Edits to a nanobody designed against the molybdopterin synthase sulfur carrier subunit

The starting design was a nanobody (VHH) of 113 residues, modelled against a strand and neighbouring loops of the molybdopterin synthase sulfur carrier subunit. Structures and changes in binding were all computed, not measured. Numbering is sequential along each chain and follows no antibody scheme.

Target sequence: MSINVLFFARYSEAVGWDSLEVEGDFATVEDLRKTLAADPGFEVLNETSLMCARNQELCNLDEPLQAGDEVAFFPPVTGG

Starting design: DVQLVESGGGLVQPGGSLRLSCAASESDFSLYNMAWYRQGPGEQRELVAVIKSNGDPEYADSVKGRFTISRDNAKNMVYLLMSNLRPEDTAVYYCNRFLGGPWGQGTQVTVSS

Here is the predicted structure of the unmutated complex.
């Protein structure tokens, strides 16, 4: 399946990409996250504070994925 | 099993151009998304460009507009045309399947006046 992945704020700066299309067998957002985080340059996606959204709606990492989905990864807005 | 041989690196002046080549020994090459990565001195390896099995390219922000990735499925080749090179592009460049596979030796690109 193909997923359009977006990176925002400091995650975009850390990985060097605003967006990236990723192909693979991803049942959930977590499957996508761990696959990317293992690739060189994407280690910031291992942060425990990482937030995600599927198709512009906030979600948990266990959110199911479908081909053509858009997934965003971003840091929290506030530290507290 | 994939074997990847990168070539075409060298010494070039800022503003110059180079074309890197990657020969893959994989019979199913046309089915894989391919990528170029690079590793500068004292730095971690980073993803530079991806070319999908269908030929669609994508680029890291730092190289958009300057680098062009392409492929020739008949010859099992991936290319990286680098234009308007800057000293920060100095690195060993590696070709690989996107999100997997073993690493080759790489090819050194040095941008210096």
């Amino acid at each position: 399946m193909s997923i359009n992945v977006l990176f925002f704020a400091r995650y975009s700066e850390a990985v060097g990409w605003d967006s990236l299309e990723v192909e693979g067998d991803f049942a959930t957002v977590e499957d996508l996250r761990k696959t990317l985080a293992a690739d060189p340059g994407f280690e910031v996606l291992n942060e425990t504070s990482l937030m995600c959204a599927r198709n512009q709606e906030l979600c948990n990492l266990d959110e199911p994925l479908q081909a053509g989905d858009e997934v965003a990864f971003f840091p929290p807005v506030t530290g507290g | 099993d994939v074997q990847l041989v990168e070539s075409g690196g060298g010494l070039v002046q800022p503003g110059g151009s180079l074309r890197l080549s990657c020969a893959a020994s994989e019979s199913d090459f046309s089915l894989y998304n391919m990528a170029w990565y690079r590793q500068g001195p004292g730095e971690q390896r980073e993803l530079v460009a991806v070319i999908k099995s269908n030929g669609d390219p994508e680029y890291a922000d730092s190289v958009k507009g300057r680098f062009t990735i392409s492929r020739d499925n008949a010859k099992n080749m991936v290319y990286l045309l680098m234009s308007n090179l800057r000293p920060e592009d100095t690195a060993v460049y590696y070709c690989n399947r996107f999100l997997g596979g073993p690493w080759g030796q790489g090819t050194q690109v040095t941008v210096s006046s």

Binder CDR2 lay along the target strand, where K52 packed against E21 and E58 hydrogen-bonded to the E21 backbone. In CDR1, N33 hydrogen-bonded to target E23, while CDR3 placed F98 on target L20 and L99 on target D39. Framework residues Y37, R45 and W103 gathered around target P40, and L47, A60 and D61 around target W17.

Trial 1 changed V to N at position 50, E to W at 58 and Y to K at 59. Against the starting design, these edits sharply lowered predicted affinity. No reliable pose emerged. V50 had lightly touched target W17 and L20, and Y59 had grazed W17. Polarity at 50 or bulk at 58 may have disturbed this hydrophobic patch.

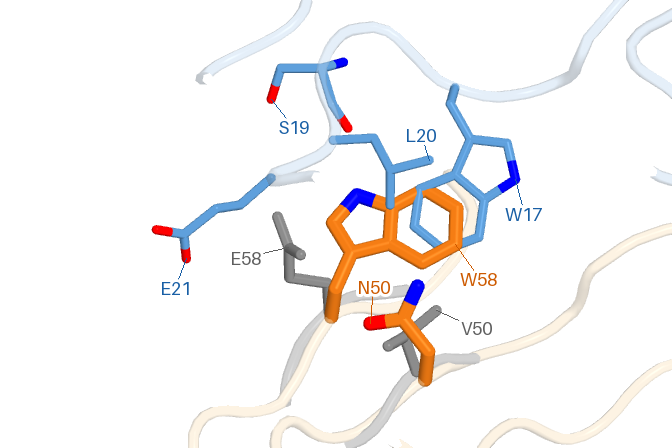
E to W at 58 and V to N at 50, overlaid on the earlier pose, with old side chains gray, new ones orange and target W17, L20 and E21 blue. Here and below, any dashes link polar atoms that lie close in one sampled model; the discussion ignores those that don't recur across predictions.

Trial 2 changed V to D at position 50, E to A at 58 and Y to G at 59. The predicted effect on binding was strongly detrimental. Again the complex could not be placed with confidence. Alanine has little side chain to replace the packing of E58 on target W17, L20 and E21, and aspartate would bring charge to a nonpolar site, but neither edit was isolated.

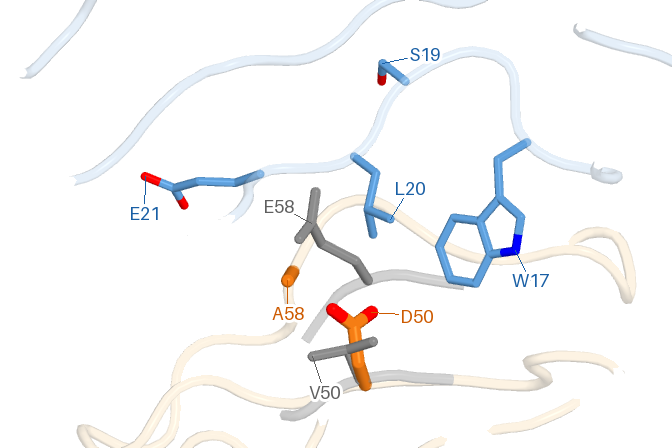
E to A at 58 and V to D at 50, overlaid on the earlier pose beside target W17, L20 and E21.

In trial 3, introducing L to S at position 31 improved predicted binding. Neither side chain at this CDR1 position made steady contact with the target, so the contacts did not explain the gain. The edit was carried forward.

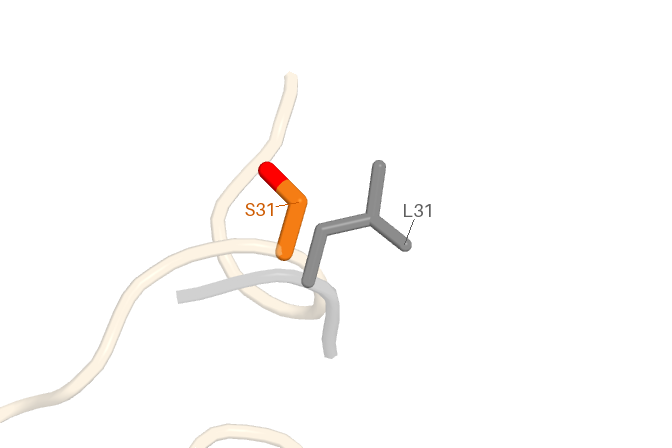
L to S at 31, with no target residue near enough to draw.

Trial 4 changed F to L at position 98 and L to F at 99. Relative to the best design so far, the swap lowered predicted affinity. L98 gave up target L20 and only brushed E21, while F99 left T35 and reached L20, V22, L36 and F42. Binder N33 traded its hydrogen bond to E23 for one to the E21 backbone, and Y37 lost its hold on target D39. The larger ring may have gained its packing by shifting the interface.

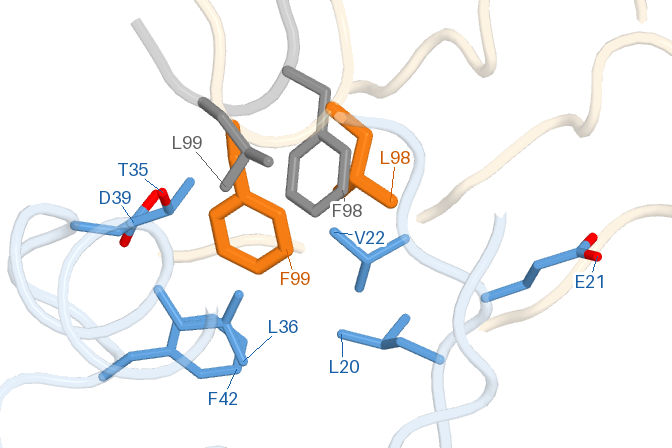
L to F at 99 and F to L at 98, with target L20, V22, L36, D39 and F42.

Trial 5 changed K to L at position 52 and E to Q at 58. The effect on modelled binding was favorable. L52 gave up the lysine's salt bridge to target E21 but packed on both E21 and E23. Q58 lost contact with L20, yet kept W17 and the hydrogen bond to the E21 backbone without placing a negative charge beside E21. Relief of that repulsion may have helped, although the edits were not separated. Both were kept.

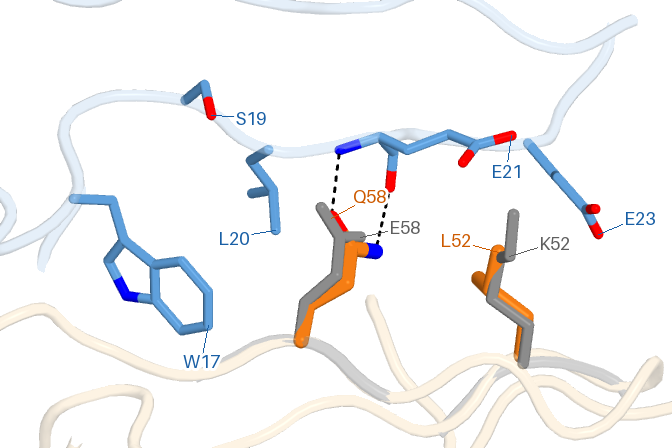
E to Q at 58 and K to L at 52, with target W17, E21 and E23.

Trial 6 introduced Q to M at position 58, Y to F at 59 and F to W at 98. Together they had essentially no effect on predicted binding. M58 picked up target L20 but lost the hydrogen bond to E21, and F59 still only grazed W17. W98 extended from L20 to E21 and V22, while binder L52 lost E21. Gains and losses may have cancelled, and the edits were not kept.

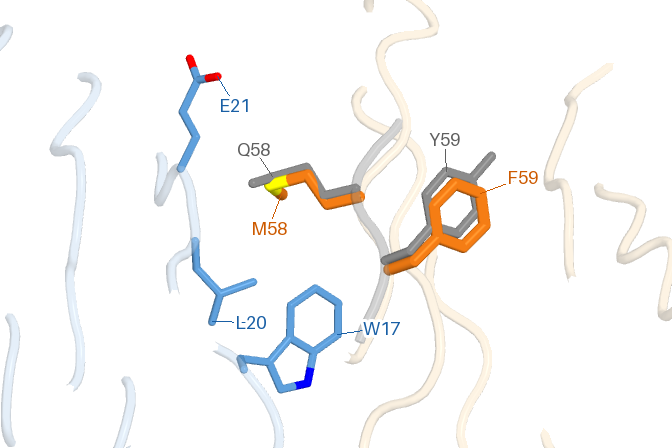
Q to M at 58 and Y to F at 59, with target W17, L20 and E21.

Trial 7 changed Y to L at position 59, F to W at 98 and L to E at 99. Predicted affinity fell far below that of the best design so far. No dependable pose was found. Since W98 had been tolerated in trial 6, suspicion fell on the other edits, particularly E99, which put an acid where leucine had packed on target T35, L36 and the acidic D39.

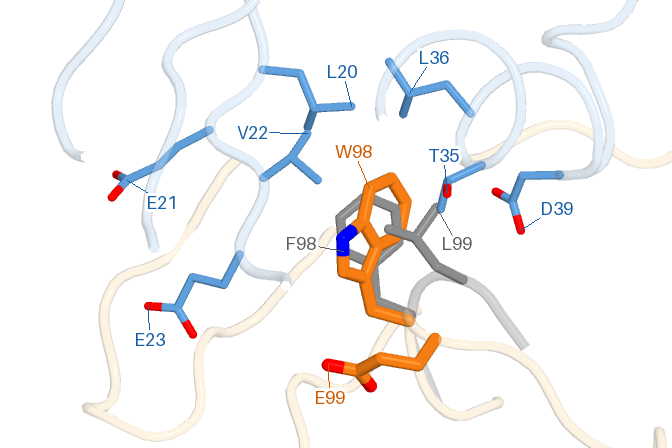
L to E at 99 and F to W at 98, overlaid on the earlier pose near target L20, T35, L36 and D39.

In trial 8, the computed effect of F to P at position 98 was severely detrimental. The binder no longer had a well-defined pose. Proline removed the ring that had rested on target L20, and its constrained backbone may also have distorted CDR3.

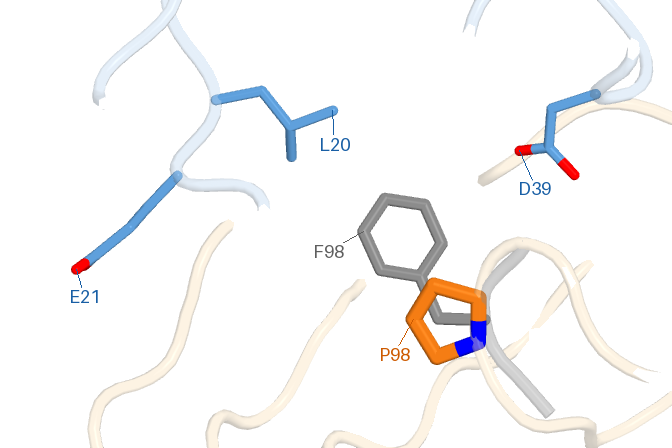
F to P at 98, with target L20, E21 and D39.

Trial 9 introduced Q to K at position 58, Y to M at 59 and F to E at 98. These greatly impaired predicted binding. K58 retained target W17 but lost E21, despite their opposite charges, and M59 stayed marginal. E98 moved from L20 to V22, and binder Y37 lost target P40. A carboxylate was probably a poor substitute for a ring on this acidic surface.

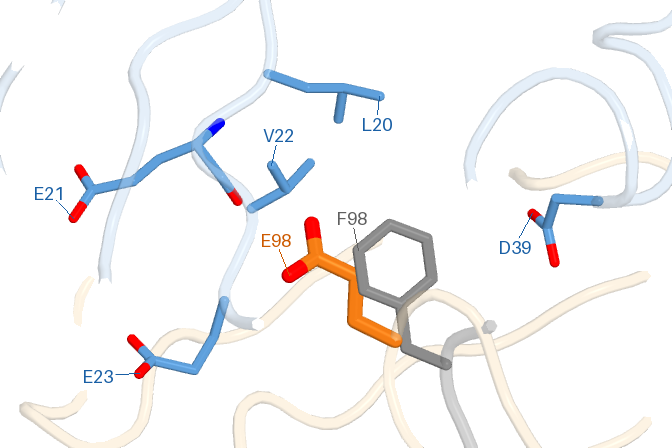
F to E at 98, with target L20, E21, V22 and D39.

Trial 10 changed N to K at position 33 and V to W at 50. Against the best design so far, the pair steeply reduced predicted affinity. No credible pose remained. Lysine might have paired with target E23, the partner of N33, but tryptophan may have been too large for the space beside target W17 and L20.

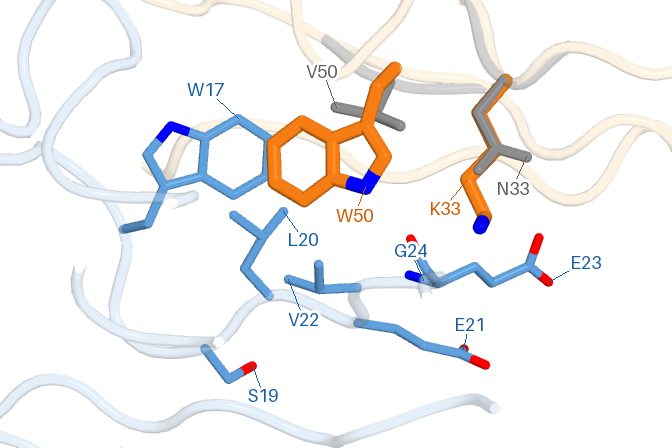
N to K at 33 and V to W at 50, overlaid on the earlier pose near target W17, L20 and E23.

In trial 11, the predicted effect of N to D at position 54 was neutral. Neither residue at this CDR2 position touched the target consistently, which may explain why the charge was tolerated. The best design so far was unchanged.

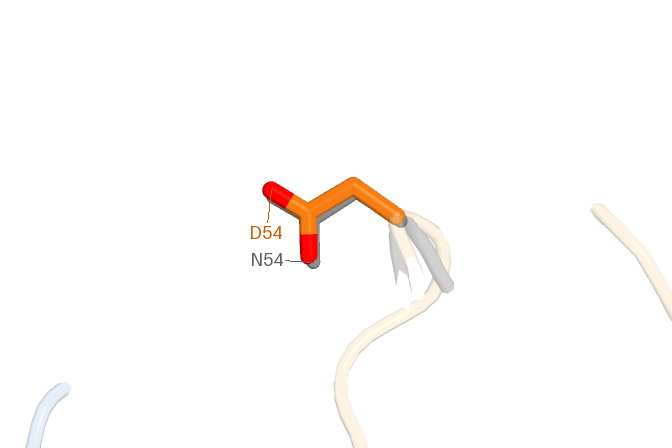
N to D at 54, with no target residue within drawing range.

Trial 12 introduced Y to W at position 59 and L to V at 99. Modelled binding was heavily impaired. W59 made only slight contact with target W17, as tyrosine had, and the shorter V99 kept T35 and D39 but lost L36. Reduced reach may have contributed, though so small a change in contacts hardly accounted for the drop.

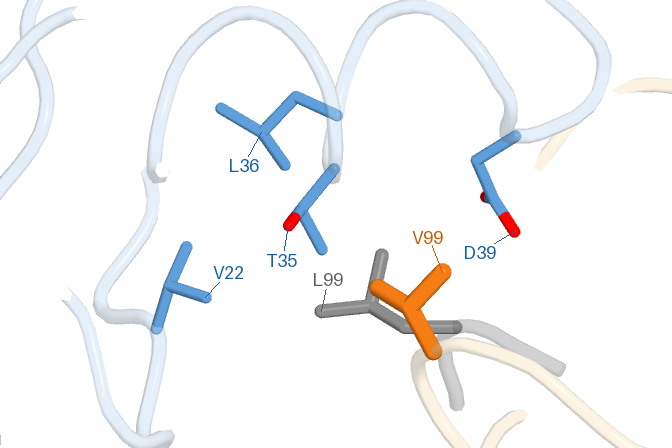
L to V at 99, with target T35, L36 and D39.

Trial 13 changed S to H at position 53, Y to F at 59 and L to H at 99. Predicted affinity dropped well below that of the best design so far. H53 and F59 remained peripheral, whereas H99 lost target T35, L36 and D39 and merely brushed E23. Loss of the leucine's packing was the likeliest cause.

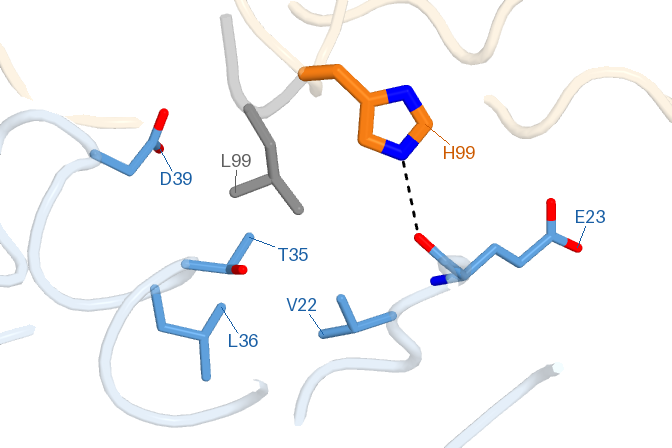
L to H at 99, with target E23, T35, L36 and D39.

Trial 14 changed D to N at position 28, N to D at 33 and N to D at 54. The predicted effect on binding was favorable. Positions 28 and 54 had no steady target contacts. D33 still packed on target E23 but exchanged a hydrogen bond for a like-charge approach, so the contacts offered no explanation. D54 alone had been neutral, pointing to the CDR1 edits or the combination. All three were carried forward.

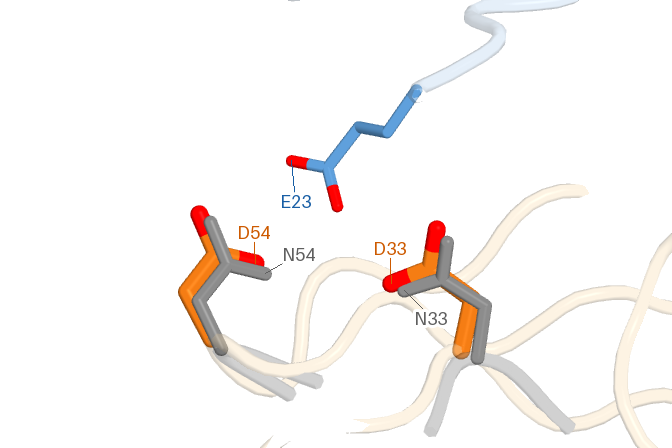
N to D at 33 and at 54, with target E23.

Trial 15 introduced Q to K at position 58, F to L at 98 and L to M at 99. They badly impaired predicted binding. No confident placement was obtained. The edits altered the contacts with the target strand and with T35 and D39 at once, so no single cause could be assigned.

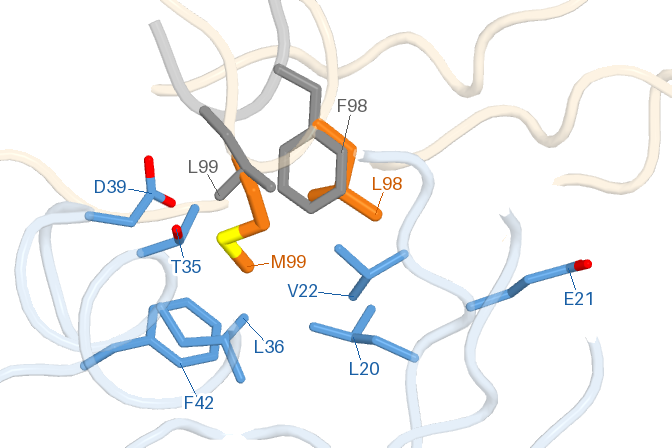
L to M at 99 and F to L at 98, with target L20, T35 and D39.

In trial 16, F to S at position 98 lowered predicted affinity relative to the best design so far. The small, polar serine made no lasting target contact, supporting the inference that packing on target L20 contributed to binding.

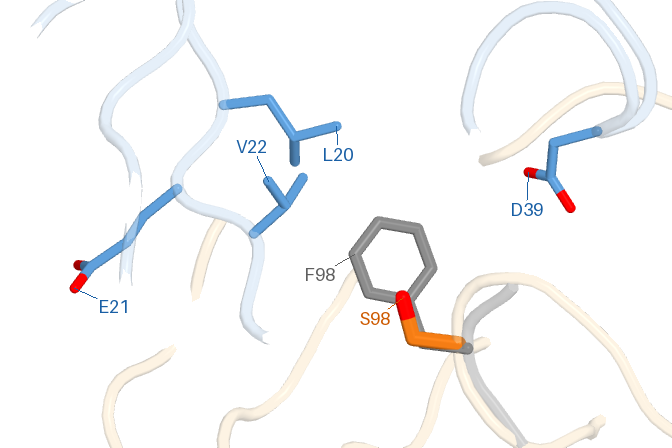
F to S at 98, with target L20, E21, V22 and D39.

In trial 17, the computed effect of S to D at position 53 was neutral. Serine had scarcely touched target E23, and aspartate brought a like charge near it without evident cost, perhaps because the site was peripheral. The edit was not kept.

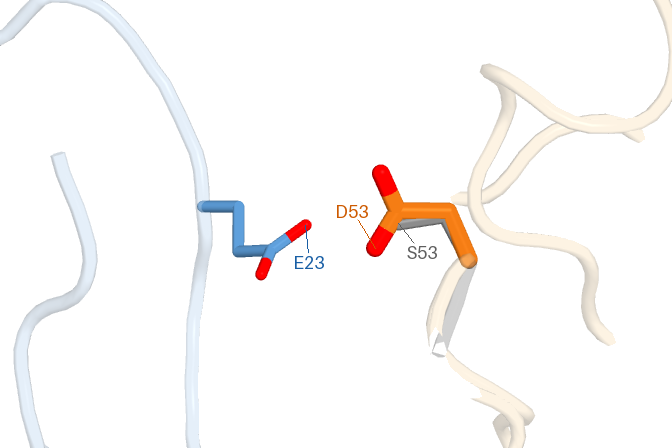
S to D at 53, with target E23.

The best design overall came from trial 14 and carried the new residues N28, S31, D33, L52, D54 and Q58. Its interface was modelled confidently, and its predicted binding was far better than that of the starting design.

Final design: DVQLVESGGGLVQPGGSLRLSCAASESNFSSYDMAWYRQGPGEQRELVAVILSDGDPQYADSVKGRFTISRDNAKNMVYLLMSNLRPEDTAVYYCNRFLGGPWGQGTQVTVSS

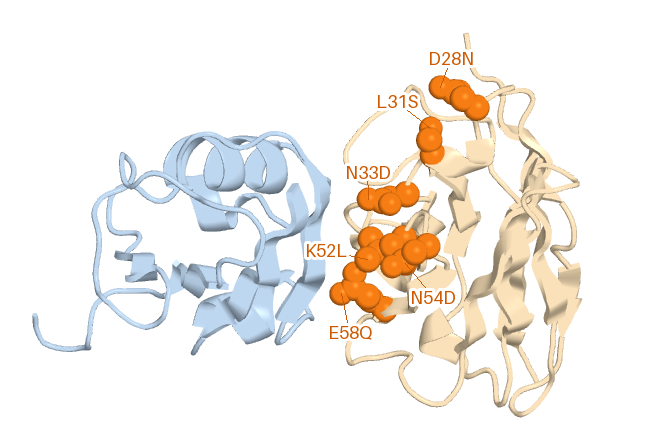
The final complex, with the target pale blue, the binder pale orange and side chains that differ from the start as orange spheres.

On this target, the predictions favored a large aromatic side chain at binder position 98 against target L20, and leucine at 99 against T35 and D39. They favored nonpolar L52 over target E21 and E23, together with neutral Q58 packing on W17 and hydrogen-bonding to the E21 backbone. The unedited framework supplied the remainder, with Y37 on target D39 and P40, R45 and W103 on P40, and L47, A60 and D61 around W17. Serine at 31 was preferred for reasons the contacts did not reveal.

The predictions argued against proline or serine at 98. Every variant that replaced V50 or L99, or carried lysine at 58, also fared worse, though always alongside other edits. Despite the target's acidic surface, added lysines never came with a predicted gain, and aspartates were tolerated at 33, 53 and 54. Preserving the hydrophobic contacts appeared to matter more than matching charges.